The target is UPF0250 protein ENQ80_22410 from Gammaproteobacteria, and the sequence used here may be just one domain of it. The binding site spreads across several strands and their adjoining loops, with a helix contributing as well.

Target sequence: MSGPDESLLEFPTDLPIKVFGRNDSDFRAAVVSIIEKHYGGAYTLAEVESKKAAYVSLTVTVRAESRAQIDAVYRELVAHELILMAL

Starting design, an 85-residue helical minibinder: GEEYIEMAKEIIDILKNDEDINYDDKYYKFQKEVIEGAIELAEKKGDAASLIALKILQAFSKNATLSVEERAEEALKLLEELKKQ

The predicted pose of the binder on its target:
Amino acid sequence: MSGPDESLLEFPTDLPIKVFGRNDSDFRAAVVSIIEKHYGGAYTLAEVESKKAAYVSLTVTVRAESRAQIDAVYRELVAHELILMAL
Amino acid sequence: GEEYIEMAKEIIDILKNDEDINYDDKYYKFQKEVIEGAIELAEKKGDAASLIALKILQAFSKNATLSVEERAEEALKLLEELKKQ
């Protein structure tokens, strides 16, 4: 029996996943590899650099089909050594 | 250390300047769960850089009713308190 629904996510939904790390090609490749594993080529990508451009945030917008799919991709993102954090 | 302070300032700068980074009510509970789980993982791994970045993000998220500049100031206050530890 479900409790109060504090989640506002209804599926399918466009989900902007924000991933933070050092501003280099290894970090970008890691993020893309993980996203492609879970979503294939069906995503868009945007970047925001820090003031000194030492760090970057990648926003990967995916079409999320279920909570389980989202949980799986986030689990891989937060575990990866090149990824500082994901939101 | 000093290395983590510069990283933290860079992370705060991203959060200030990413106008699309909002803790929209739609995503808030899910994002809170992700951040909390990642903090536990970073603690277990001894990953200080991730832990500091996540604490800043958590502070930034907690103060979502404030302006971006106000949230950045609160995150800097957290960083100063962590330095005293």

All structures and outcomes here are computed, and none has been checked by experiment. Each variant is built on and compared with the incumbent, the best design up to that point.

## Variant 1: I35K

I35K, in binder helix 2, is predicted to impair binding severely. The isoleucine rests against target Leu87, which the lysine only grazes. Elsewhere, binder Glu10 and Lys26 lose hydrogen bonds to the target, and some new packing fails to compensate. The likely problem is a charge placed where the target offers a hydrophobic side chain, so Ile35 stays.

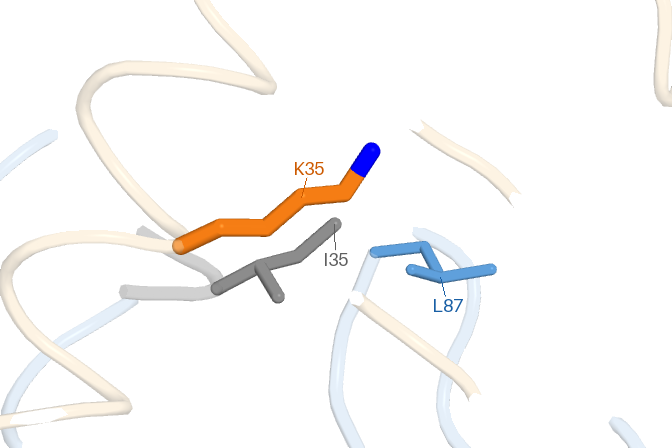
I35K beside target Leu87, with the old side chain in gray, the new one in orange and the target in blue. Only one of the repeated predictions is pictured each time, with dashes for its possible hydrogen bonds; a bond that most other predictions lack is treated as absent in the text.

## Variant 2: Y27F

Y27F, in the loop before binder helix 2, comes out about level in the prediction. Phenylalanine keeps the ring's packing against target Leu9, Leu15 and Pro16 but gives up the hydrogen bond to the backbone of target Asp14. That suggests the hydroxyl adds little here. The incumbent keeps Tyr27.

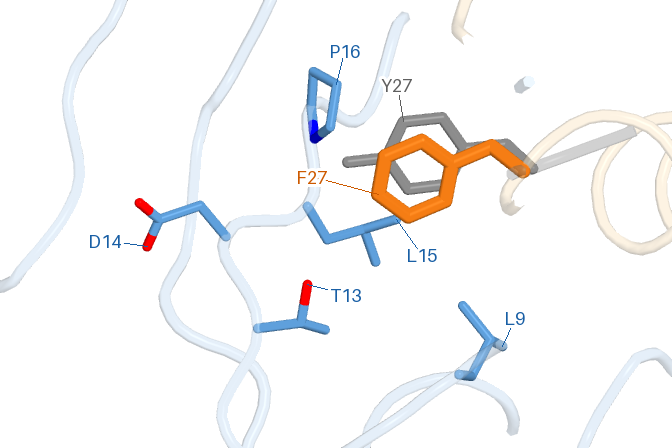
Y27F among target Leu9, Thr13, Asp14, Leu15 and Pro16.

## Variant 3: M7I, I21V, F30K, Q31R

With M7I, I21V, F30K and Q31R, the design is a far poorer predicted binder and is dropped. It cannot be placed reliably on the target, so only the old contacts offer clues. Binder Phe30 normally sits among target Leu9, Arg67, Ile70 and Tyr74, a largely hydrophobic patch that plausibly suits lysine badly. But binder Met7, Ile21 and Gln31 also touch the target, so the blame cannot be assigned to one mutation.

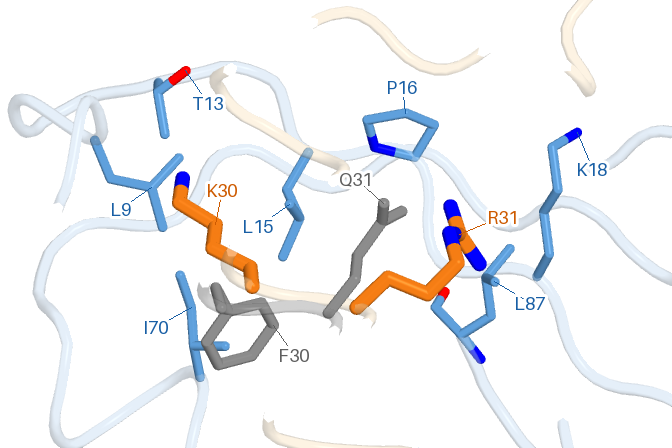
F30K and Q31R laid onto the incumbent's pose, near target Leu9, Pro16, Lys18, Ile70 and Leu87.

## Variant 4: M7Y, I11V, K29R, Q31P

M7Y, I11V, K29R and Q31P together fall far behind in the prediction, with no dependable binding geometry. In the incumbent, Met7 and Ile11 lean on target Tyr55, and Gln31 meets target Leu87. A bulkier residue at 7 and a smaller one at 11 may spoil that fit, while proline could distort helix 2. None is kept.

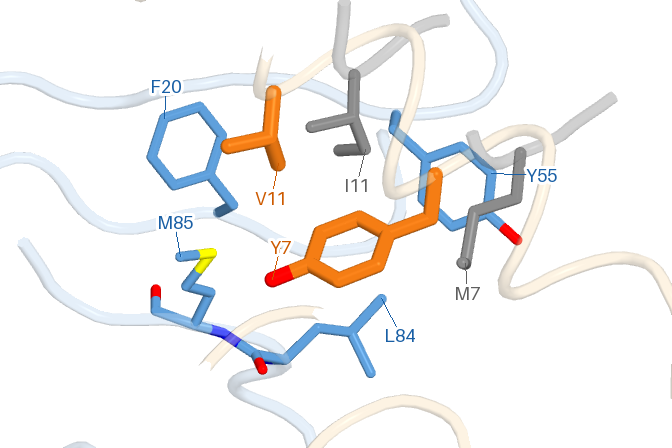
M7Y and I11V with target Phe20, Tyr55, Leu84 and Met85.

## Variant 5: E6Y, E10Q, K26Y, K29H

The variant carrying E6Y, E10Q, K26Y and K29H is expected to be a much weaker binder, and the incumbent stands. Binder Glu6 normally forms a salt bridge with target Lys52, Glu10 hydrogen-bonds into the same target loop, and Lys26 bonds to target Thr13. Disturbing these polar links together may explain the loss, but the new placement is too uncertain to show what replaces them.

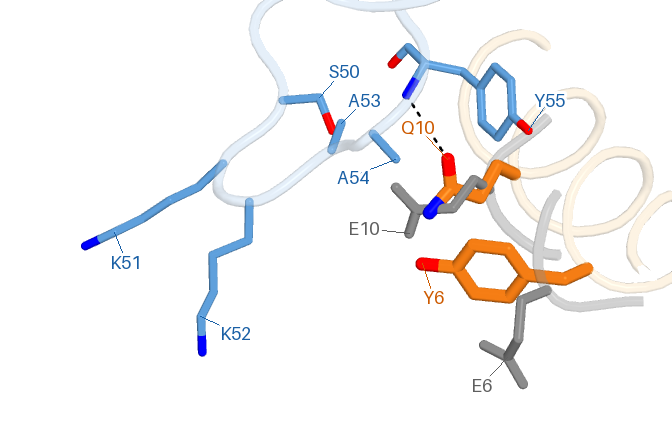
E10Q and E6Y beside the target stretch from Ser50 to Tyr55.

## Variant 6: Y23F, K26E, F30K, L57E

Combining Y23F, K26E, F30K and L57E is far inferior by the score, so the set is discarded. The binder shifts on the target. Its Lys30 retains none of the phenylalanine's packing, and Glu26 lets go of target Leu9 and Thr13. Binder Glu57 still meets target Met85 but loses Leu87, while position 23 makes no lasting contact either way. Putting charges on two hydrophobic patches is a likely cause.

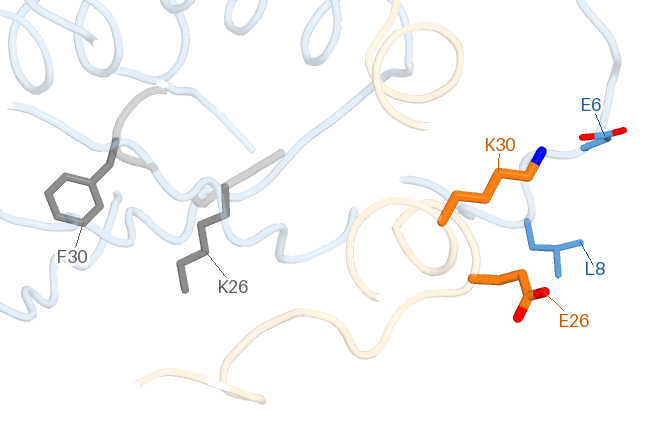
F30K and K26E near target Glu6 and Leu8, with the old binder laid onto the new pose.

## Variant 7: A49W

A49W, in binder helix 3, gives a poorer predicted binder. Alanine hardly reaches target Leu84, whereas tryptophan lies against it and hydrogen-bonds to its backbone. Farther off, despite some added packing, the binder loses the links from its Glu10, Ile11 and Lys26 to target Ala54, Tyr55 and Thr13, respectively. The large ring may buy a local contact at the expense of the wider fit. Ala49 stays.

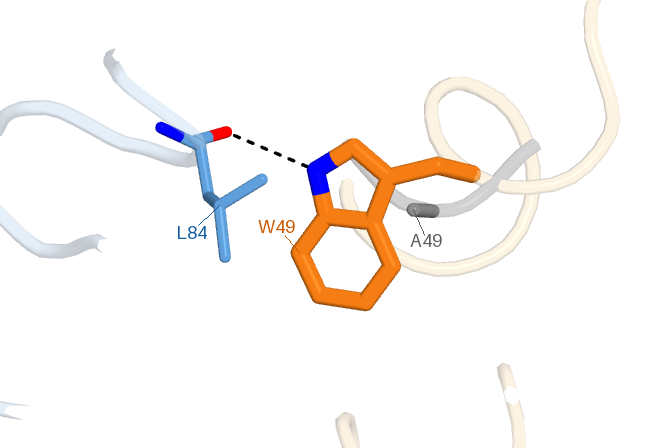
A49W next to target Leu84.

## Variant 8: M7Q, D25V, L41A, L57R

M7Q, D25V, L41A and L57R are jointly predicted to impair binding greatly and are not adopted. No trustworthy arrangement of the complex emerges. Binder Leu57 normally contacts target Met85 and Leu87, a nonpolar surface that may not accommodate arginine. The packing of binder Met7 on target Tyr55 and Leu84, and of binder Leu41 on target Val78, could suffer too.

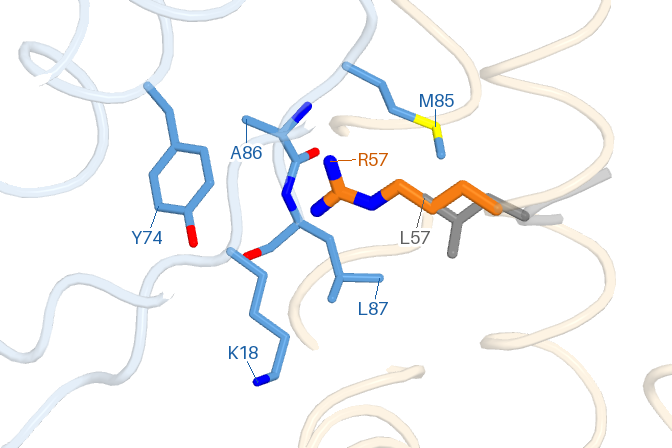
L57R laid onto the incumbent's pose, with target Lys18, Tyr74, Met85, Ala86 and Leu87.

## Variant 9: L57A

L57A, in binder helix 3, is predicted to improve binding, and this variant becomes the incumbent. Alanine still touches target Met85 and Leu87. Binder Ile14, Asp18 and Phe30 gain packing on target Val48, Lys18 and Leu15, respectively, while binder Lys26, Gln31 and Ala38 lose contacts. Perhaps the smaller side chain lets the helices settle more comfortably without introducing a charge, as glutamate and arginine do.

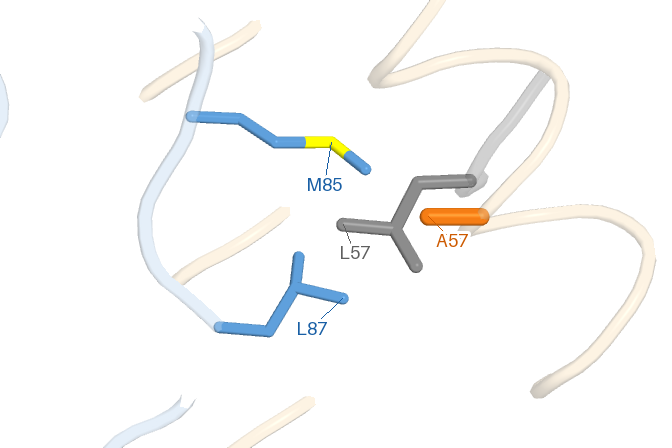
L57A facing target Met85 and Leu87.

## Variant 10: M7D, E10N, Y23F, D25K

The set M7D, E10N, Y23F and D25K comes out behind in the prediction and is dropped. Binder Asp7 gains a hydrogen bond to target Tyr55 but loses Leu84. Binder Asn10 keeps the bond to target Ser50 but misses the backbone of Lys52 and Ala54, possibly because it is shorter than glutamate. The two loop mutations also give up contact with target Pro16 and a faint touch on Leu8.

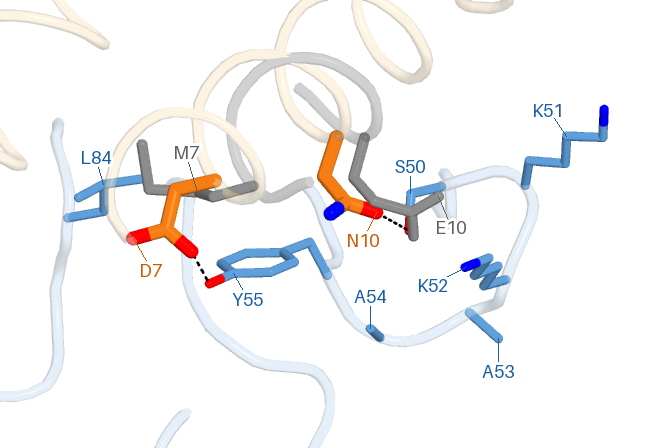
E10N and M7D with target Ser50 through Tyr55, and Leu84.

## Variant 11: E10Q, Q31R, A38Q, S50R

With E10Q, Q31R, A38Q and S50R, the design is expected to be a stronger binder, and all four carry forward. Where binder Gln31 only brushes target Leu87, Arg31 hydrogen-bonds to the backbone of target Pro16 and Leu87. Binder Gln38 reaches target Val78 and the Ala86 backbone, which the incumbent's alanine does not. Binder Arg50 trades serine's bond to the target Leu84 backbone for bonds to the backbone of His80, Glu81 and Ile83. Binder Gln10 stays bonded to target Ser50 and Ala54 but releases Lys52.

Long hydrogen-bond donors seem to suit this exposed backbone, although no mutation is isolated. E10Q and Q31R both appear in earlier losing variants, so the accompanying mutations matter.

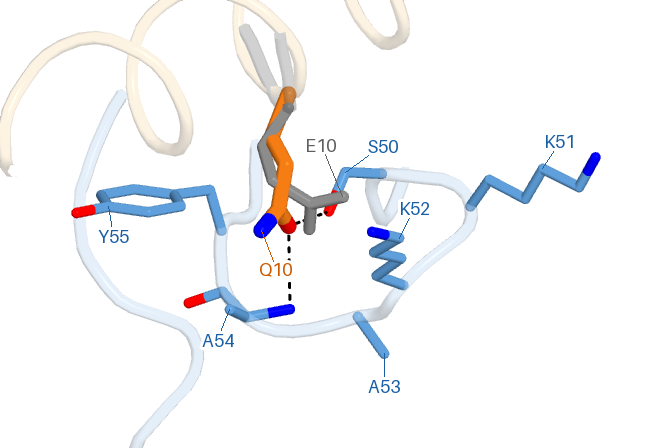
E10Q beside target Ser50, Lys52, Ala54 and Tyr55.

## Variant 12: I11V, I21S, R50K, A53T

I11V, I21S, R50K and A53T leave predicted binding about the same, and the incumbent is retained. Binder Lys50 bonds to the backbone of target Val78, His80 and Ile83, suggesting that either long, basic side chain can serve. Binder Thr53 touches target Leu84 and Met85 just as alanine does. The smaller Val11 and Ser21 give up most of their predecessors' packing, with no evident net cost in this combination.

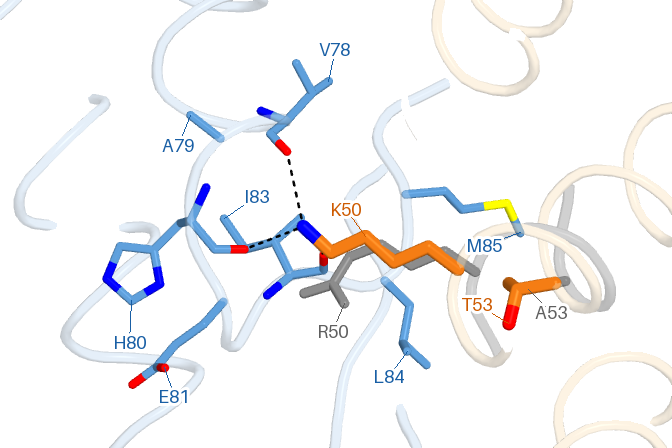
R50K and A53T with target Val78, His80, Glu81, Ile83, Leu84 and Met85.

## Variant 13: Q10E, K26E, K29S, Q38V

Q10E, K26E, K29S and Q38V make a far poorer predicted binder, and none is kept. Binder Val38 loses glutamine's hold on target Val78 and Ala86, and binder Glu10 swaps target Ala54 for Lys52. Contact with target Leu8 passes from binder position 29 to 26. The whole binder also moves, and its Tyr27 loses hydrogen bonds. Since Glu10 is compatible with the earlier incumbents, the other mutations are the likelier culprits.

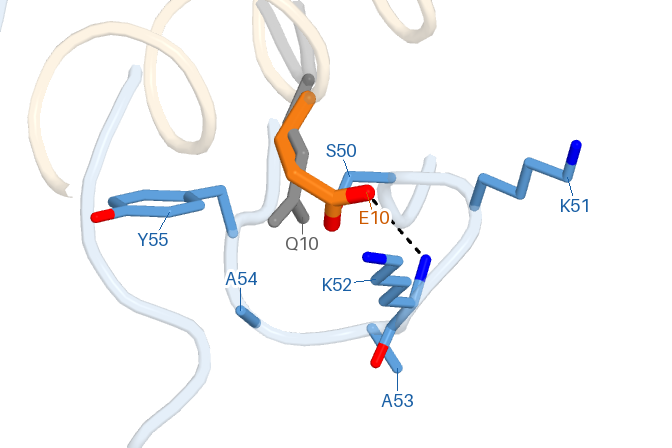
Q10E alongside target Ser50 through Tyr55.

## Variant 14: N22D

N22D is essentially tied with the incumbent by the score, so Asn22 stays. Neither side chain at this binder loop position holds a consistent contact with the target, which probably explains the indifference. Elsewhere, binder Asp18 picks up target Val48 and binder Ile11 slips off target Tyr55.

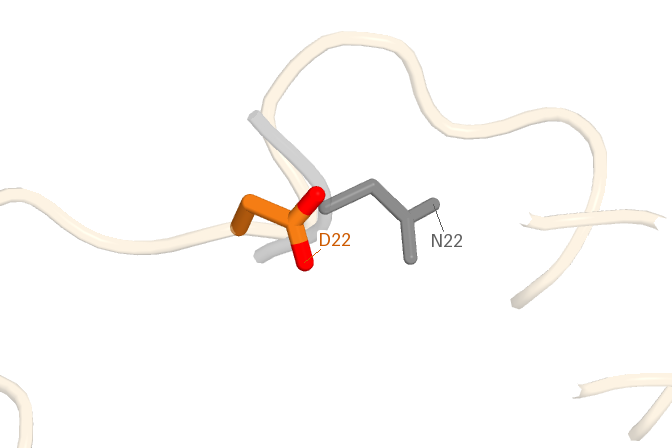
N22D, with no target residue near enough to draw.

## Variant 15: Y23K, K29R, E33K, E73A

Y23K, K29R, E33K and E73A come out ahead in the prediction and form the new incumbent. Binder position 33 exchanges a salt bridge with target Arg67 for packing on target Leu8, from which binder Arg29 largely withdraws. Binder positions 23 and 73 have no stable target contact before or after. Elsewhere, binder Gln10 gains a bond to the target Tyr55 backbone and binder Asp20 meets target Pro16, while binder Ile11 and Ile21 lose packing. These contacts do not clearly explain the gain.

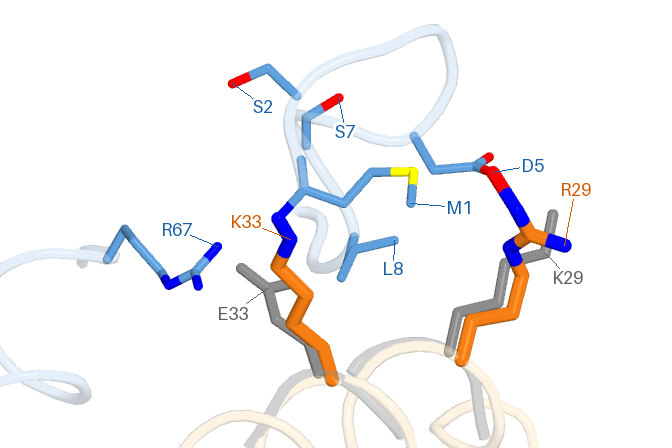
K29R and E33K near the target's N-terminal residues, including Leu8, and its Arg67.

## Variant 16: M7E, L15A, I21L, L41V

The combination of M7E, L15A, I21L and L41V is inferior by the score and is set aside. Binder Ala15 no longer reaches target Phe20, and binder Val41 loses a marginal contact with target Val78. Binder Glu7 keeps methionine's partners and adds a hydrogen bond to target Tyr55, while binder Leu21 rests on target Lys18. The loss at Phe20, a charge at position 7, or the backbone bonds forfeited by binder Gln10 and Arg31 may outweigh those gains.

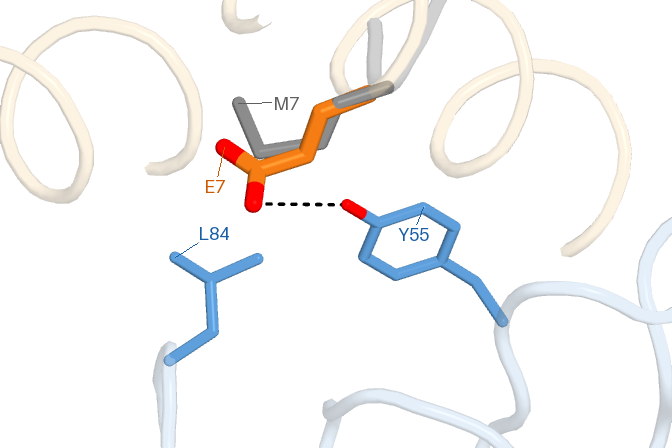
M7E against target Tyr55 and Leu84.

## The overall picture

The best design is variant 15, a far better predicted binder than the start. It carries E10Q, Y23K, K29R, Q31R, E33K, A38Q, S50R, L57A and E73A.

Final sequence: GEEYIEMAKQIIDILKNDEDINKDDKYYRFRKKVIEGQIELAEKKGDAARLIALKIAQAFSKNATLSVEERAAEALKLLEELKKQ

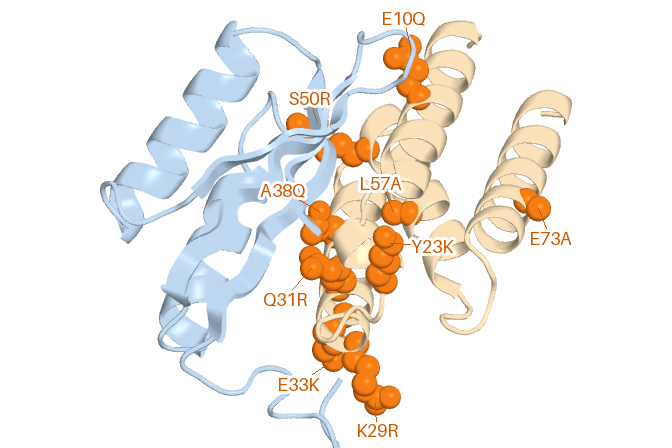
The final complex, with the target in pale blue, the binder in pale orange and side chains that differ from the start as orange spheres.

The predictions favor a hydrophobic center. Binder Val34, Ile35, Ala53, Leu54 and Ala57 cover target Met85 and Leu87, and single mutations support isoleucine over lysine at 35 and a small side chain at 57. Binder Met7, Ile14 and Leu15 cover the surface around target Tyr55 and Phe20, while aromatic rings at binder positions 27 and 30 meet target Leu9 and Leu15.

Around that center, they favor long polar side chains that reach the target's backbone: glutamine at binder positions 10 and 38, arginine at 31, and arginine or lysine at 50. That evidence comes from grouped mutations. Acidic binder residues also pair with target lysines, Glu6 with Lys52 and Asp18 and Asp20 with Lys18, though these pairs are never tested alone.

The predictions argue against lysine at binder position 35 and tryptophan at 49. Less certainly, they also disfavor charges at 7, 30 or 57, glutamate at 26, proline in helix 2, and shortening Leu15 or Gln38.